# Nanobody substitutions against a probable zinc-binding domain-containing protein

The target is a probable zinc-binding domain-containing protein: MSTGGHSVSYQDKTIKCRDCGQDFVFSASEQQFFAEKGFTNEPKRCPTCRRAKRDSTSSAQGNQRTW

The starting nanobody, numbered sequentially rather than by an antibody scheme: QVQLVESGGGLVQAGGSLRLSCAASGSLSSDNIMGWYRQAPGKERELVAAISSTDLEPYADSVKGRFTISRDNAKNTVYLQMNSLKPEDTAVYYCNFEGFRRLLGRLLSKNYWGKGTPVTVSS

Here is the predicted structure of the unmutated complex.
Amino acid sequence: MSTGGHSVSYQDKTIKCRDCGQDFVFSASEQQFFAEKGFTNEPKRCPTCRRAKRDSTSSAQGNQRTW
Amino acid sequence: QVQLVESGGGLVQAGGSLRLSCAASGSLSSDNIMGWYRQAPGKERELVAAISSTDLEPYADSVKGRFTISRDNAKNTVYLQMNSLKPEDTAVYYCNFEGFRRLLGRLLSKNYWGKGTPVTVSS
Repeated sequence: MSTGGHSVSYQDKTIKCRDCGQDFVFSASEQQFFAEKGFTNEPKRCPTCRRAKRDSTSSAQGNQRTW
Repeated sequence: QVQLVESGGGLVQAGGSLRLSCAASGSLSSDNIMGWYRQAPGKERELVAAISSTDLEPYADSVKGRFTISRDNAKNTVYLQMNSLKPEDTAVYYCNFEGFRRLLGRLLSKNYWGKGTPVTVSS
């Protein structure tokens, strides 16, 4: 298993949520993970709105509650 | 130290579903990302899906729309719901815990791995 520091120093980044307009943090840890795994997209929604969009998408895919 | 216990693997027909679970215990940093990786015979271990403490959920392109990662923070458990399975999904699936901390302004991480749970998808 590799562990390591990187020459790039990430710092927490504040982003404005596109749904509710409140600031949220894209953490240094999340930024480093995304960069190391090759993900280029930044989050656009705060955690609360992110969960709400997930729930709305699930409702659109399934109109009935099934388990 | 962090211990990871995986469960839920097995043999399933193409088109079927499996749900993997991974419970983490030990000295768990609050700043962490948990995830699932897989390794097929003769191939490199690859990321399948990850989830951060704020519910960022990056997925490998090959599993988007079919797999869903989720996390129960109270139980320190991560789940991978695998739907519409294909023979190409056959691999050993490993749970990963990546804990982060700062040392002298540098962000450092340490990775912990489960023993793996085999998944075989037959056609």

Every structure and outcome here comes from comparing computed predictions, not from measurement.

## S52G and D55R

How does the starting design respond to glycine and arginine at these CDR2 positions?

Result: Predicted affinity decreases, and the start remains the incumbent, the best design so far. G52 loses serine's hydrogen bond to target E30. R55 rests against target P47 but replaces a salt bridge to target R51 with a like-charge pairing. The pose shifts, and either substitution could be responsible.

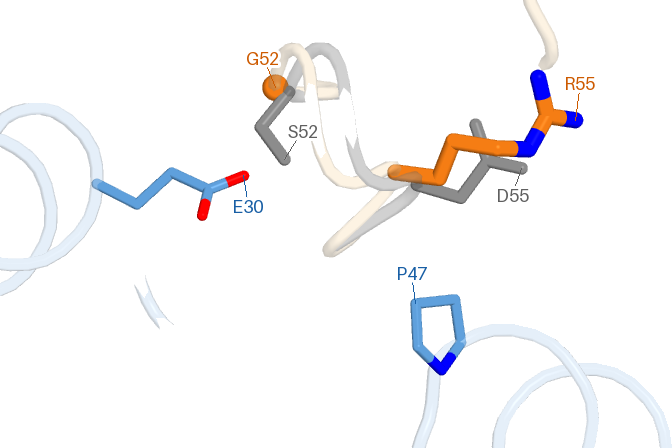
D55R and S52G near target E30 and P47, with the old binder overlaid on the new pose, old side chains gray, new ones orange and target residues blue. These views use one predicted model apiece and draw its polar contacts as dashes; the text follows the consensus of the predictions, so the two can differ.

## Y59F

What follows from removing this CDR2 hydroxyl?

Result: The variant scores level with the incumbent and is not kept. Either ring only grazes target F39. Binder L56 and P58 gain contact with target W67, without evident benefit.

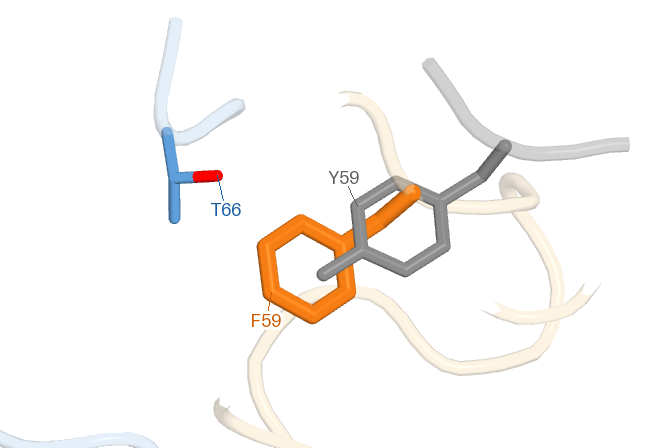
Y59F beside target T66.

## D55L

What happens when leucine replaces this CDR2 aspartate?

Result: Predicted affinity is essentially unchanged, and D55 stays. Leucine gives up the salt bridge to target R51 but still lies against that arginine, suggesting that the charge pair is dispensable when packing remains.

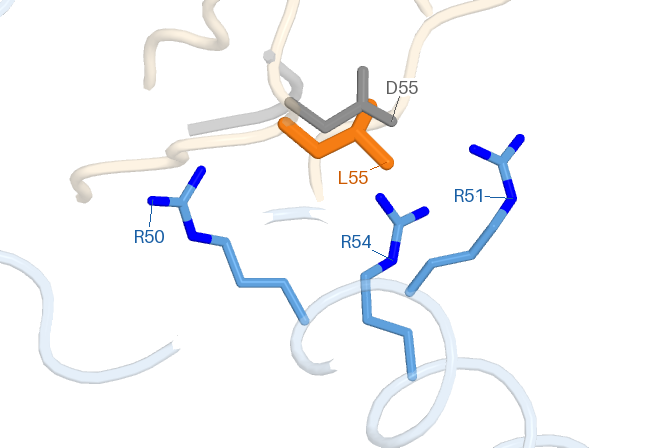
D55L with target R50, R51 and R54.

## D31L and D55Q

How does leucine in CDR1 combine with glutamine in CDR2?

Result: The variant scores far below the incumbent. Binder D31 normally hydrogen-bonds to target S29, and binder D55 pairs with target R51. The variant cannot be placed reliably, so its contacts are unknown. The tolerance of D55L casts suspicion on D31L without isolating it.

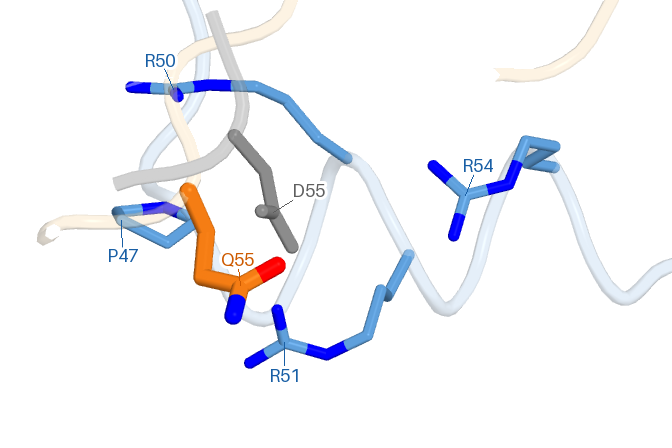
D55Q with target P47, R50, R51 and R54.

## S52I

What does isoleucine do in place of this CDR2 serine?

Result: It is predicted to weaken binding greatly. No dependable pose emerges. Isoleucine cannot reproduce serine's hydrogen bond to target E30, and its larger nonpolar side chain may crowd that carboxylate.

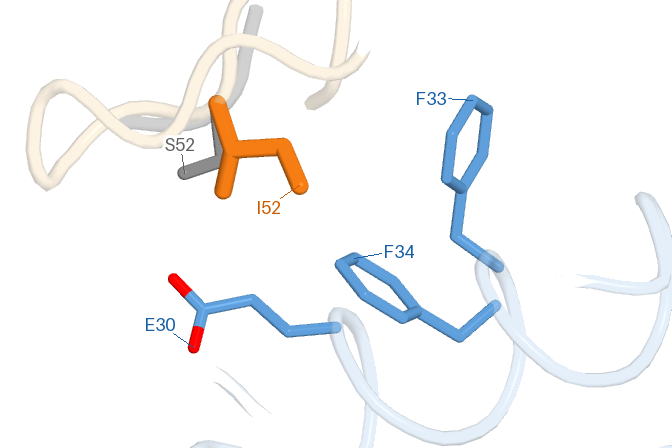
S52I with target E30, F33 and F34.

## S52T

How does threonine fare at the same position?

Result: Predicted affinity increases, and this variant becomes the incumbent. Like serine, T52 sits against target E30 and hydrogen-bonds to it. These unchanged contacts do not explain the gain. The added methyl may steady the hydroxyl, a group that both glycine and isoleucine lack.

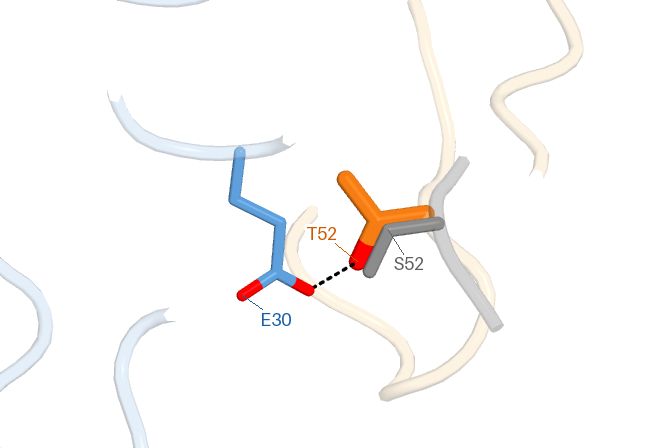
S52T beside target E30.

## T54V and E98D

What comes of valine in CDR2 and a shorter acid in CDR3?

Result: The pair comes out far behind in the prediction. Binder T54 hydrogen-bonds to target E30 and R50, whereas valine, similar in shape but without a hydroxyl, only brushes target E30 and P47. D98 still puts negative charge near target E36. The lost hydrogen bonds seem the likelier cause.

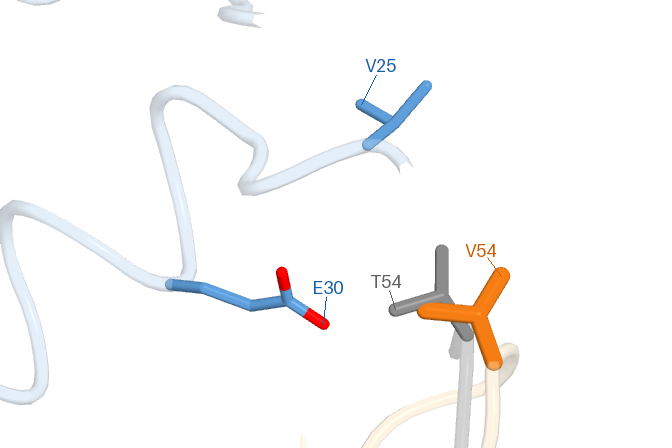
T54V near target V25 and E30, with the old binder overlaid on the new pose.

## D55N and L56A

How do an amide and an alanine perform at these adjacent CDR2 positions?

Result: They are predicted to destabilize the complex severely. Binder L56 nestles among target F26, E30, F34, P43 and R50, a pocket that alanine scarcely reaches. N55 loses the incumbent's salt bridges to target R51 and R54. The pose moves, and binder T54 loses a hydrogen bond to target R50. The emptied pocket plausibly contributes, though the effects are not separated.

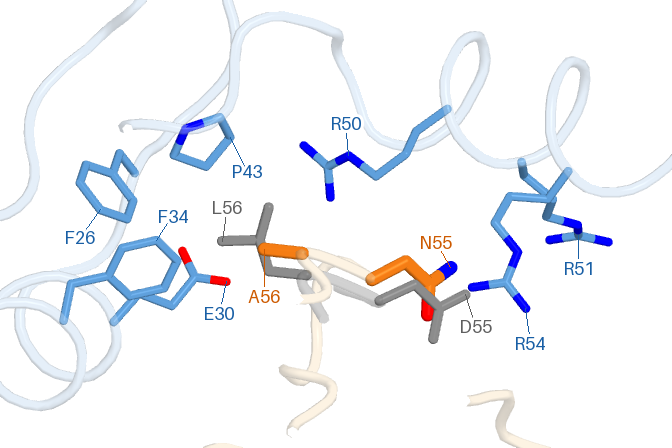
L56A and D55N with target F26, E30, F34, P43, R50, R51 and R54.

## E98R and R101Y

What happens when CDR3 gains an arginine at one position and trades another for tyrosine?

Result: The variant scores above the incumbent, and both substitutions carry forward. R98 turns a like-charge pairing with target E36 into a salt bridge, while binder L107 slips off target S29. Position 101 has no stable target contact before or after, so the charge reversal is the likelier explanation, although it is not tested alone.

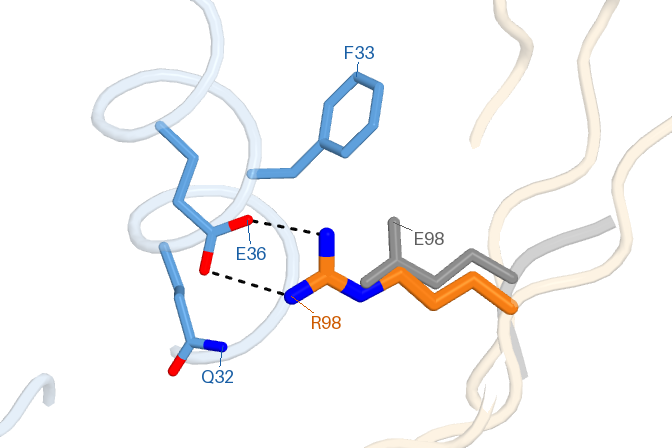
E98R with target Q32, F33 and E36.

## D31T

How does threonine compare with this CDR1 aspartate?

Result: Predicted affinity decreases, so D31 stays. Its hydrogen bond to target S29 dwindles to a glancing contact, even as binder L107 returns to that serine. A carboxylate probably reaches the serine hydroxyl more readily than threonine can.

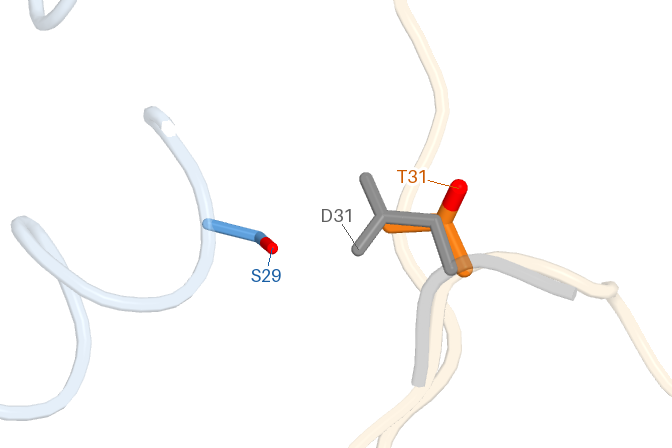
D31T beside target S29.

## E57D and P58L

What follows from shortening a CDR2 acid and replacing the neighbouring proline?

Result: The variant comes out behind in the prediction. D57 keeps the salt bridge to target R54, and L58 adds target F33 to proline's contacts with F34 and F39. However, binder framework residue L47 loses target F33 and F39. Leucine may displace this neighbour, or the loop may miss proline's rigidity.

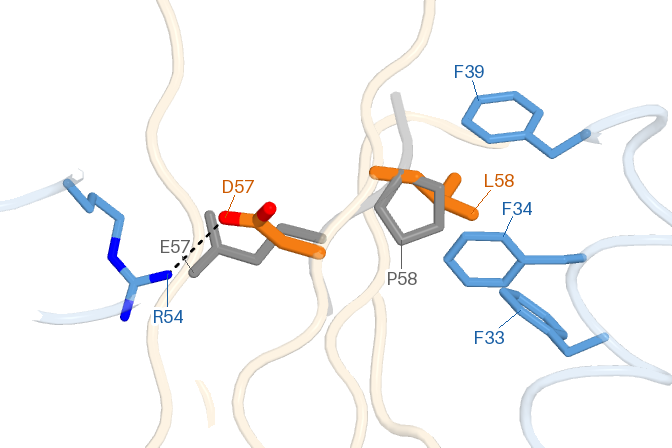
P58L and E57D with target F33, F34, F39 and R54.

## D31S and A50K

How do serine in CDR1 and lysine in CDR2 fare together?

Result: Predicted affinity decreases sharply. In the incumbent, D31 hydrogen-bonds to target S29 and A50 lies against target F33. The variant has no trustworthy pose. A long, charged lysine may fit poorly against that ring, and losing the aspartate could add to the cost.

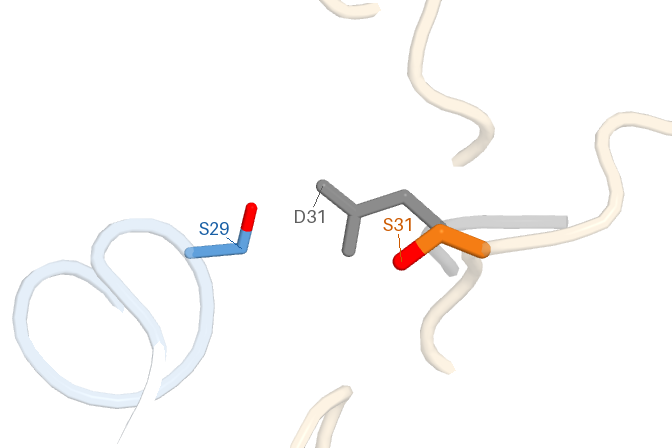
D31S beside target S29, with the variant overlaid on the earlier design's pose.

## F100K and L107I

What happens when CDR3 exchanges a ring for lysine and a leucine for its isomer?

Result: The variant scores far below the incumbent. K100 still meets target S29, as phenylalanine does, but I107 loses leucine's contact with target A28. Binder D31 also loses its hydrogen bond to target S29. Together the substitutions appear to loosen the hold on this end of the target helix.

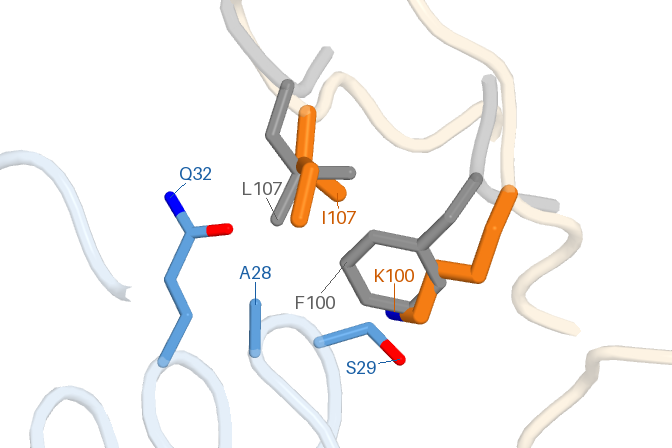
L107I and F100K with target A28, S29 and Q32.

## D55E and L107P

How does a longer CDR2 acid combine with proline in CDR3?

Result: The pair is predicted to weaken binding. E55 forms salt bridges with target R51 and R54, where the incumbent's aspartate pairs with R51. P107 loses contact with target A28. That loss, or proline's backbone constraint, may outweigh any benefit from the added charge pair.

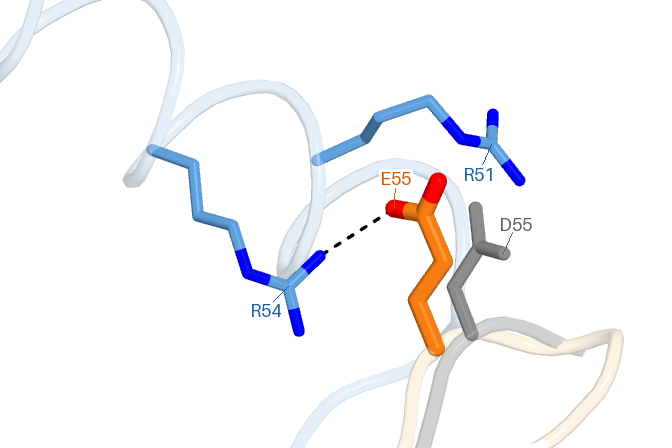
D55E with target R51 and R54.

## I33V

What does trimming a carbon from this CDR1 side chain do?

Result: The prediction is about even, and the incumbent stays. Valine rests on target F33 just as isoleucine does, so the extra carbon appears unnecessary.

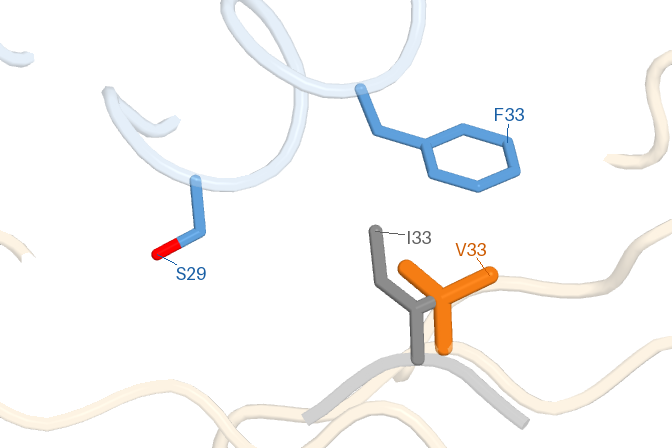
I33V with target S29 and F33.

## D55N and L56Y

How does CDR2 respond to asparagine followed by tyrosine?

Result: The variant is predicted to destabilize the complex markedly. Y56 retains target E30, P43 and R50 but loses F26 and F34, suggesting that its ring fits the pocket poorly. N55 exchanges the salt bridge to target R51 for contact with target P47. Binder L47 and P58 also lose target F33 and F34, respectively. Neither substitution is isolated.

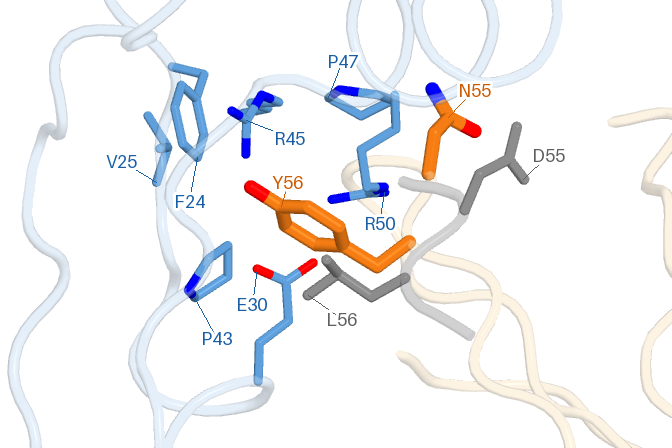
L56Y and D55N with target residues including E30, P43, P47 and R50.

## I33V and L56I

What happens when the CDR1 valine accompanies isoleucine in CDR2?

Result: The pair is predicted to strengthen binding and becomes the incumbent. I56 keeps target F26, F34, P43 and R50 while trading E30 for W67. V33 still meets target F33, although binder L47 no longer does. Binder D55 gains packing against target R54, and binder L107 against target S29. Because I33V alone is neutral, isoleucine's different branching at 56 probably supplies the gain.

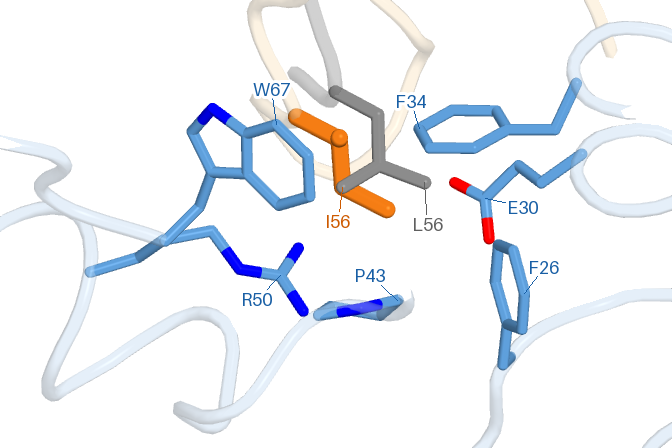
L56I with target F26, E30, F34, P43, R50 and W67.

## I33V, S52T, L56I, E98R and R101Y together

The best design overall carries these substitutions and scores far above the start: QVQLVESGGGLVQAGGSLRLSCAASGSLSSDNVMGWYRQAPGKERELVAAITSTDIEPYADSVKGRFTISRDNAKNTVYLQMNSLKPEDTAVYYCNFRGFYRLLGRLLSKNYWGKGTPVTVSS

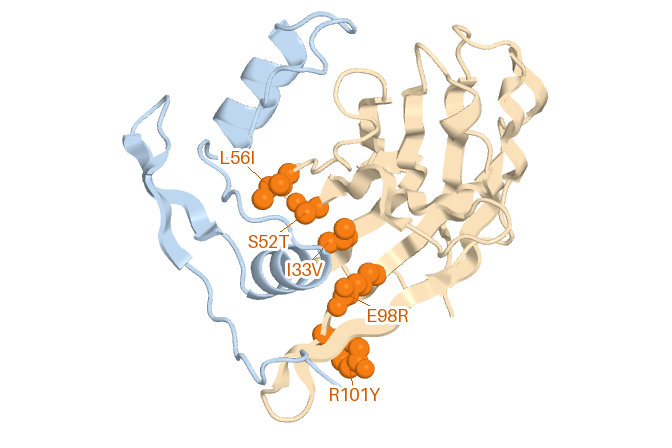
The whole complex, with the target pale blue, the binder pale orange and side chains that differ from the start as orange spheres.

The predictions favor an interface centred on the binder's CDR2. Threonines at 52 and 54 offer hydroxyls to target E30, with T54 also bonding to target R50. Position 56 suits a branched aliphatic side chain, preferably isoleucine, against target F26 and F34. Binder V33, L47, A50 and P58 cover the aromatic surface of target F33, F34 and F39.

Around this core, the predictions favor complementary polar groups: binder D31 for target S29, binder R98 for target E36, and acids at 55 and 57 for target R51 and R54, although leucine is tolerated at 55. Binder Y37, never varied, hydrogen-bonds to target K37, while binder F100 and L107 cover target S29 and A28.

They disfavor isoleucine at 52 and threonine at 31. With less certainty, because the substitutions come in pairs, they also argue against losing the hydroxyl at 54, placing alanine or tyrosine at 56, adding positive charge at 50, 55 or 100, and replacing binder P58 or L107.